Client: A histidine juts from a helix of our target, the cation transport regulator ChaB, near a pair of tryptophans. How does the starting nanobody meet this site?

Target: MPYKSRSALPEAVKSHLPKHAQDIYLAAFNHAWEEYKNPEDRRGDESREEVAHKVAWAAVKQKYQKSGDDWVEK

Starting nanobody: DVQLVESGGGLVQPGGSLRLSCAASGRTSSSSIYGWFRQAPGKAREFVVAIDGDGDTADAVSLEGRFTISRDNAKNTVYLQINSLRPEDTAVYYCASMFSGPLNSRYTEKDFDYWGQGTLVTVSS

Here is the predicted structure of the unmutated complex.
Amino acid sequence: MPYKSRSALPEAVKSHLPKHAQDIYLAAFNHAWEEYKNPEDRRGDESREEVAHKVAWAAVKQKYQKSGDDWVEK
Amino acid sequence: DVQLVESGGGLVQPGGSLRLSCAASGRTSSSSIYGWFRQAPGKAREFVVAIDGDGDTADAVSLEGRFTISRDNAKNTVYLQINSLRPEDTAVYYCASMFSGPLNSRYTEKDFDYWGQGTLVTVSS
């Protein structure tokens, strides 16, 4: 399901990413959720939710990198 | 839709080693983060160690590296190697997963979405 706000994001995302990274996750997830609603657009047996989470995390990693337990802008 | 089944628990002597397995099935992903938690009698469930889709790991600071996680994506299986076992390691060990997210050494059980039934490890002299 799409997320309405940062507060609806998965706990690991809310608890361990800076707010701007959470905004990226939210936007990318919701965009991928719509883009991959048809199973034919997905690889193998991936669910709509799995693909959307994978795309969202990849979008965050484009801008952020791990530094210890923190995630910081590149 | 992710099922996690732990195995390999049992009775071991202090100083020994044990390897636990977690078989994952259903909607698994190579990008998933897998983690091990444990719960001693009367205590809260605590984070032990996790591994992400790239093979990077994070372990709880308090456990001093005695716990090593690995994954075999071809078998959809995650392992926990426990070395130098101590009586305080007696606990039910749980496998957990999430689809994606930030690797972190201070997870709590709320961070993970799917859980196995647990496997008991007893360390006694």
């Amino acid at each position: 399901m799409p997320y309405k706000s940062r507060s609806a994001l998965p706990e690991a995302v809310k608890s361990h990413l800076p707010k701007h990274a959470q905004d990226i996750y939210l936007a990318a997830f919701n965009h991928a959720w719509e883009e991959y609603k048809n199973p034919e657009d997905r690889r193998g047996d991936e669910s709509r939710e799995e693909v959307a989470h994978k795309v969202a995390w990849a979008a965050v990693k484009q801008k952020y990198q791990k530094s210890g337990d923190d995630w910081v802008e590149k | 839709d992710v099922q996690l089944v732990e195995s390999g628990g049992g009775l071991v002597q202090p100083g020994g080693s044990l390897r636990l397995s977690c078989a994952a099935s259903g909607r698994t992903s190579s990008s998933s983060i897998y983690g091990w938690f444990r719960q001693a009698p009367g205590k809260a469930r605590e984070f032990v160690v996790a591994i992400d889709g790239d093979g990077d790991t994070a372990d709880a600071v308090s456990l001093e590296g005695r716990f090593t996680i690995s994954r075999d994506n071809a078998k959809n299986t995650v392992y926990l190697q426990i070395n130098s076992l101590r009586p305080e390691d007696t606990a039910v060990y749980y496998c957990a997963s999430m689809f994606s997210g930030p690797l972190n050494s201070r997870y709590t059980e709320k961070d993970f979405d799917y859980w196995g039934q647990g496997t008991l490890v007893t360390v006694s002299s």

Consultant: Its CDR3 loop covers that histidine, His16, along with Trp57 and Trp71, while CDR1 reaches target Ser47 and CDR2 target Lys61. Numbering is sequential along each chain, not by an antibody scheme. All structures and binding effects here are computed, not measured, and may be mistaken.

Client: What does binder Tyr107 to His do?

Consultant: The tyrosine rests against target His16. Predicted affinity is about unchanged, so the starting design remains the incumbent, our best so far. The smaller ring only grazes His16, suggesting that this packing contributes little.

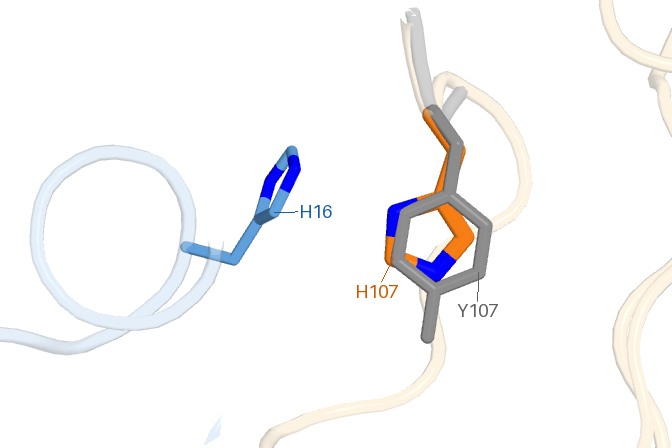
Tyr107 to His beside target His16, with the old side chain gray, the new one orange and target residues blue. In every panel, a dashed line is a polar contact in that particular model; the text counts only contacts that most of the models share.

Client: And binder Arg106 to Glu?

Consultant: The arginine just brushes target His16 and Asp69. Predicted affinity decreases, and the edit is dropped. Glutamate puts a negative charge near Asp69, so repulsion is the likely cause.

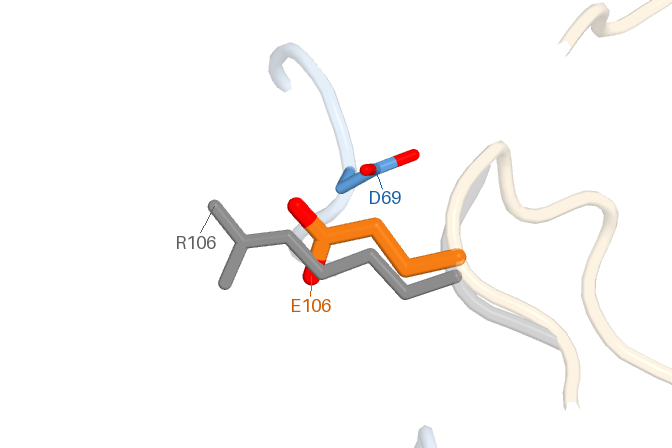
Arg106 to Glu beside target Asp69.

Client: What about Ser31 to Arg, in the binder's CDR1?

Consultant: The serine lies at the edge of target Lys54. This edit is expected to reduce affinity greatly. No reliable bound arrangement emerges, though a long, positive side chain would plausibly be unwelcome beside a lysine.

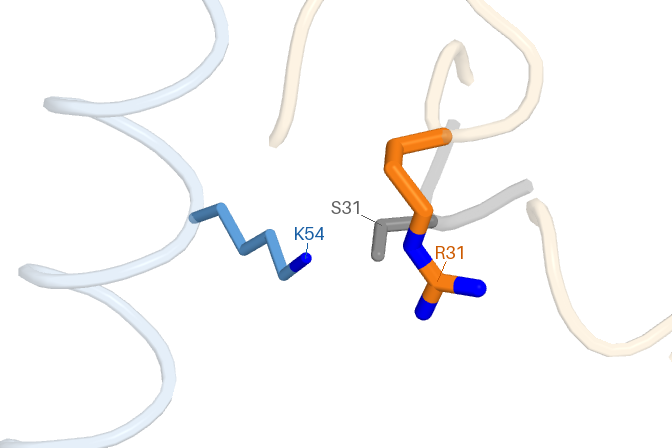
Ser31 to Arg near target Lys54.

Client: Suppose the binder takes Ser105 to Asn and Asp111 to Thr together.

Consultant: Ser105 hydrogen-bonds to target Asp69 through backbone and side chain, while Asp111 touches target Ala12 and hydrogen-bonds to His16. Predicted affinity is far lower, and the binder's placement is uncertain. Disrupted hydrogen bonds could be responsible, but neither edit can be blamed alone.

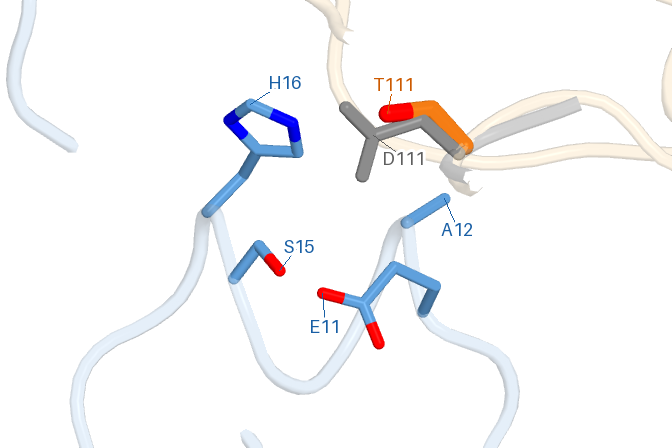
Asp111 to Thr with target Glu11, Ala12, Ser15 and His16.

Client: How does binder Phe99 to Arg fare?

Consultant: The ring lies across target Glu49, Glu50 and His53. The edit is predicted to diminish binding. Arginine forms a salt bridge with Glu49 and still touches His53, but leaves Glu50, and the binder loses hydrogen bonds to target Ser47 and Tyr25. Despite its acidity, this patch apparently prefers a broad ring to a complementary charge.

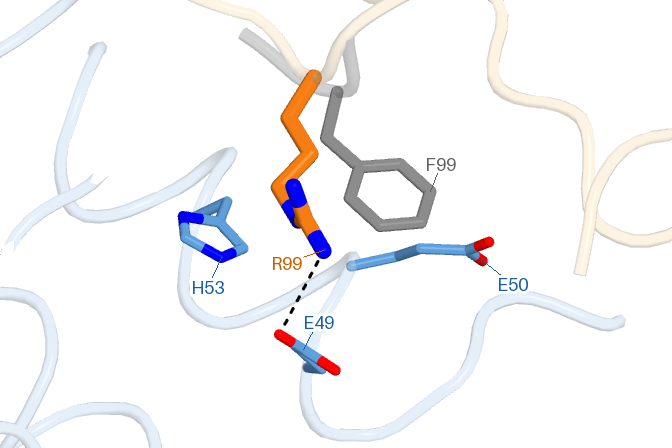
Phe99 to Arg with target Glu49, Glu50 and His53.

Client: What happens with binder Ser105 to Met?

Consultant: This replaces the hydroxyl that bonds to target Asp69. Predicted affinity decreases sharply. Methionine keeps the backbone hydrogen bond and leans on Asp69, while binder Arg27 loses its bond to target Ser47 and binder Leu103 leaves target Lys66. The added bulk may displace the loop.

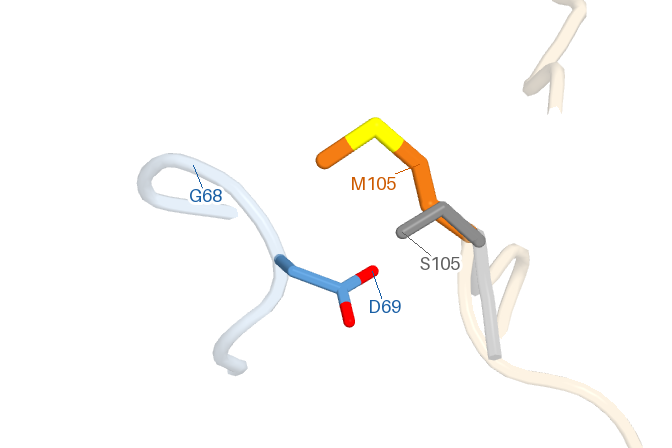
Ser105 to Met beside target Gly68 and Asp69.

Client: And Leu103 to Gly with Asn104 to Pro, in the binder's CDR3?

Consultant: Leu103 rests on target Lys66, and Asn104 hydrogen-bonds to target His16 and the Asp69 backbone. Predicted affinity is much lower, so the starting design stays. The new contacts are unclear. Glycine loosens a backbone, whereas proline restricts it and removes an amide hydrogen, so either could distort the loop.

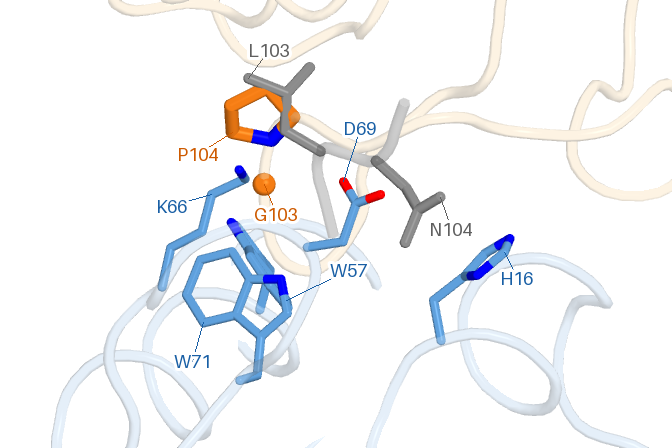
Leu103 to Gly and Asn104 to Pro, overlaid on the earlier pose, with target His16, Trp57, Lys66, Asp69 and Trp71.

Client: What about binder Asn104 to Val?

Consultant: Besides making those hydrogen bonds, the asparagine sits against target His16. Predicted affinity increases, and this variant becomes the incumbent. Valine gives up the bonds but stays against His16, and binder Leu103 trades its packing on target Lys66 for a backbone hydrogen bond. A compact, beta-branched side chain may hold the loop in a more suitable shape.

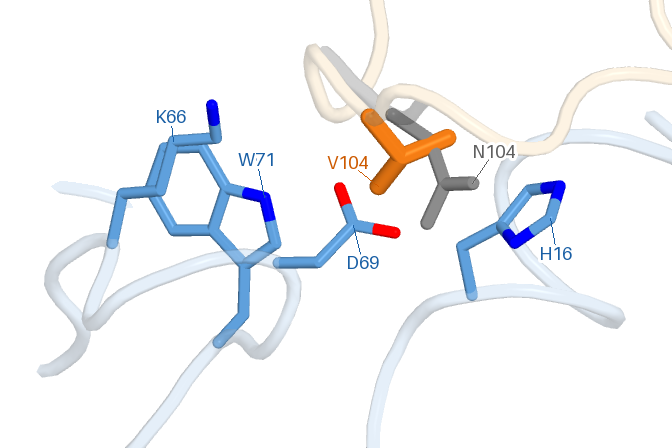
Asn104 to Val with target His16, Lys66, Asp69 and Trp71.

Client: On that background, what does binder Pro102 to Arg do?

Consultant: The proline nestles among target Ala12, Val13, His16, Leu17, Trp57 and Trp71. The edit is predicted to diminish binding severely, leaving no dependable pose. This largely nonpolar pocket probably cannot house a long, charged side chain.

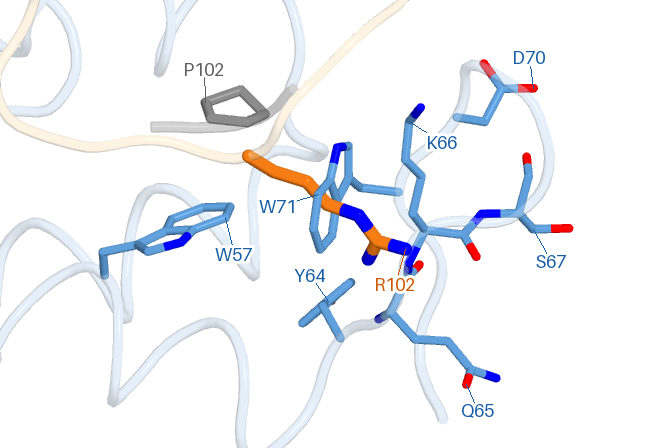
Pro102 to Arg, overlaid on the earlier pose, with target residues including Trp57, Lys66 and Trp71.

Client: How about binder Gly101 to Tyr plus Leu103 to Val?

Consultant: Gly101 skims target Trp57, and the Leu103 backbone bonds to target Lys66. Predicted affinity decreases steeply, and the binding geometry is unresolved. Tyrosine may need more room than glycine leaves, although the valine could also contribute.

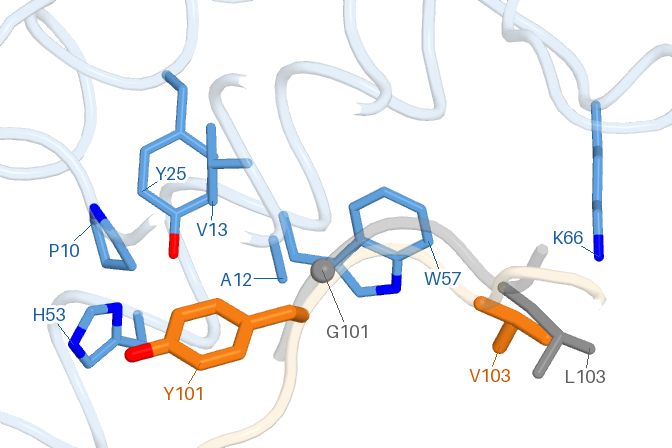
Gly101 to Tyr and Leu103 to Val, with target residues including Val13, Trp57 and Lys66.

Client: And binder Arg106 to Ser?

Consultant: In the incumbent, this arginine forms a salt bridge with target Asp69. Predicted affinity holds roughly level, and the edit is not kept. Serine hydrogen-bonds to Asp69 through backbone and side chain, perhaps offsetting the lost charge pair.

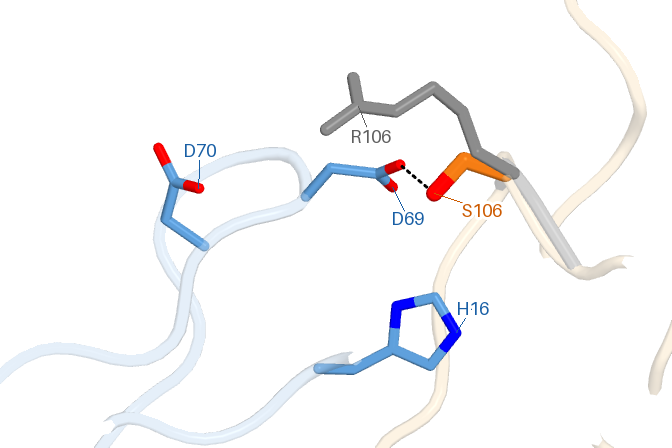
Arg106 to Ser with target His16, Asp69 and Asp70.

Client: What comes of binder Pro102 to Ala?

Consultant: The proline occupies the pocket lined by target Trp57 and Trp71. Predicted affinity is far lower, with no trustworthy placement. Since a small nonpolar replacement suffers as arginine does, proline's ring shape and backbone rigidity probably matter.

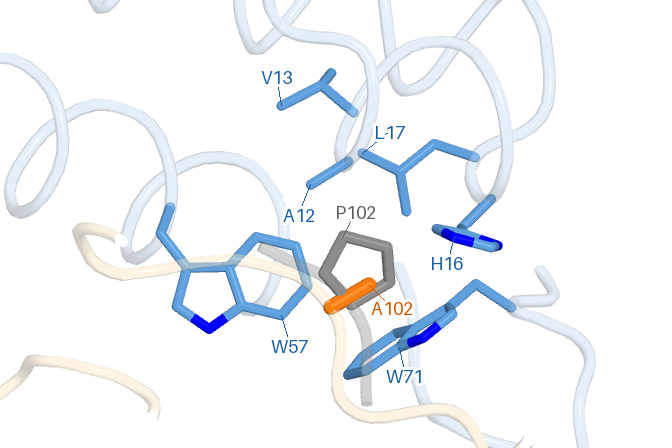
Pro102 to Ala among target Ala12, Val13, His16, Leu17, Trp57 and Trp71.

Client: Suppose binder Phe99 to Trp comes with Ser105 to Ala.

Consultant: Phe99 covers target Glu49, Glu50 and His53, and Ser105 bonds to target Asp69. The pair is expected to enhance affinity, and both edits join the incumbent. Tryptophan covers the same residues, alanine retains the backbone bond, and binder Leu103 gains a backbone hydrogen bond to target Trp71. A broader ring may help, and the serine hydroxyl looks dispensable, but the credit cannot be divided.

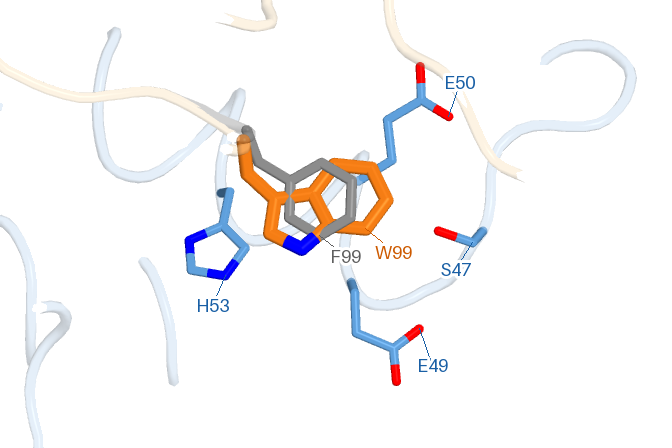
Phe99 to Trp with target Ser47, Glu49, Glu50 and His53.

Client: What about Thr28 to Leu, in the binder's CDR1?

Consultant: The threonine scarcely reaches target Glu50. Predicted affinity is higher, so this edit is carried forward. Leucine itself makes no lasting target contact. Binder Arg27 gains a salt bridge to target Glu50 and binder Ser100 settles against target His53, while some packing on target Ser47, Glu50 and Val13 is lost. The benefit may be indirect, and the contacts do not fully explain it.

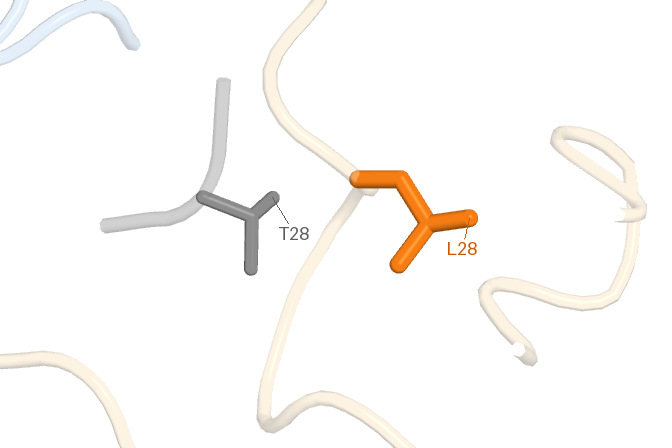
Thr28 to Leu, with the old binder overlaid on the new pose and no target residue near enough to draw.

Client: And binder Lys110 to Phe?

Consultant: The lysine makes only glancing contact with target Glu11. Predicted affinity stays about the same, and the incumbent stands. Phenylalanine is equally peripheral, which probably explains the indifference.

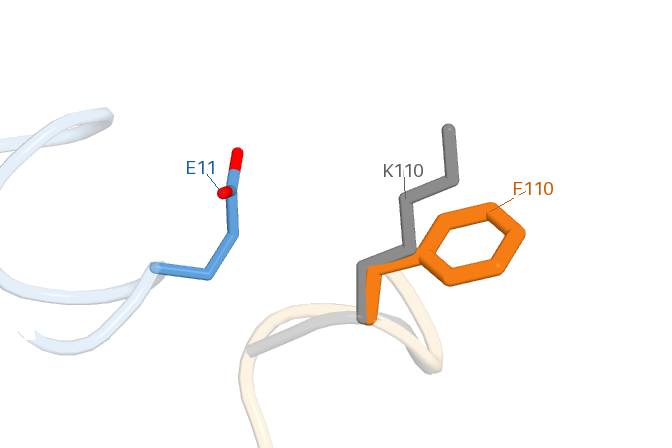
Lys110 to Phe near target Glu11.

Client: How does binder Gly101 to Ile fare?

Consultant: The glycine lightly touches target Trp57. This edit is expected to reduce affinity greatly. Isoleucine reaches target Ala12, Val13 and His16, but the binder loses its salt bridge to Lys61, its hydrogen bond to Tyr25 and its packing on Lys54. Bulk here seems to shift the binder, gaining local contacts at the expense of others.

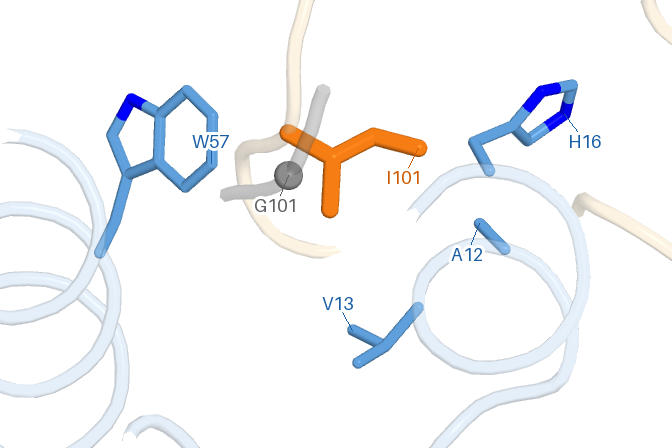
Gly101 to Ile with target Ala12, Val13, His16 and Trp57.

Client: What about binder Val104 to Leu with Tyr114 to Leu?

Consultant: Val104 sits against target His16, and Tyr114 grazes target Glu49. Predicted affinity is much lower, so neither is kept. No clear pose emerges. Leucine may fit poorly at 104, or Tyr114 may support the loop, but this variant cannot distinguish the two.

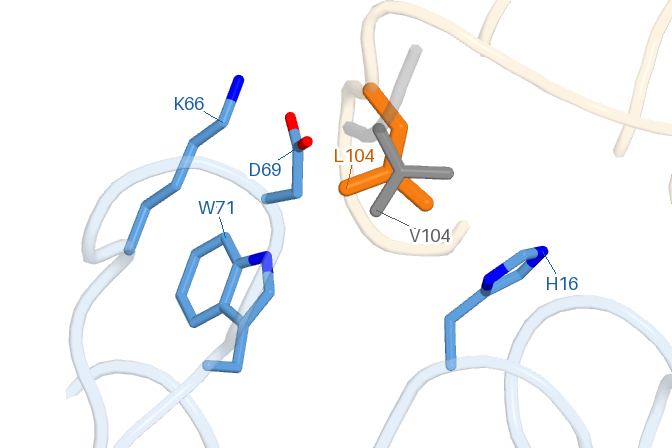
Val104 to Leu with target His16, Lys66, Asp69 and Trp71.

Client: Which design comes out best overall?

Consultant: The one carrying Thr28 to Leu, Phe99 to Trp, Asn104 to Val and Ser105 to Ala. Its predicted affinity is far higher than the starting design's, and its interface is modelled with confidence.

Final nanobody: DVQLVESGGGLVQPGGSLRLSCAASGRLSSSSIYGWFRQAPGKAREFVVAIDGDGDTADAVSLEGRFTISRDNAKNTVYLQINSLRPEDTAVYYCASMWSGPLVARYTEKDFDYWGQGTLVTVSS

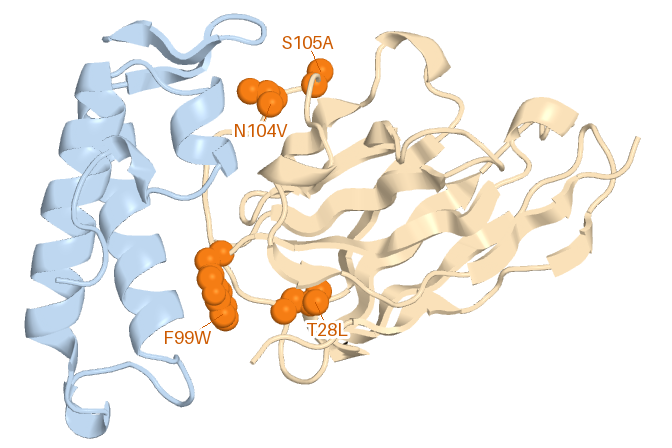
The final complex, with the target pale blue, the binder pale orange and side chains that differ from the start as orange spheres.

Client: So what does this target want from a binder?

Consultant: The predictions favor a CDR3 with Pro102 in the pocket between target His16, Trp57 and Trp71, preceded by glycine at 101. They favor an aromatic ring at binder 99 over target Glu49, Glu50 and His53, valine at 104 against His16, and a small side chain at 105. Backbone hydrogen bonds from binder 103 and 105 fasten the loop to target Lys66, Trp71 and Asp69.

Around this core, the best model pairs binder Ser100 with target Tyr25, binder Asp111 with target His16, and binder Asp54 with target Lys61, while binder Arg27 and Arg106 meet acidic patches. Binder positions 107 and 110 look more tolerant. The predictions argue against replacing the binder's Pro102, adding bulk at 101 or 105, putting arginine at 31 or 99, or placing a negative charge at 106.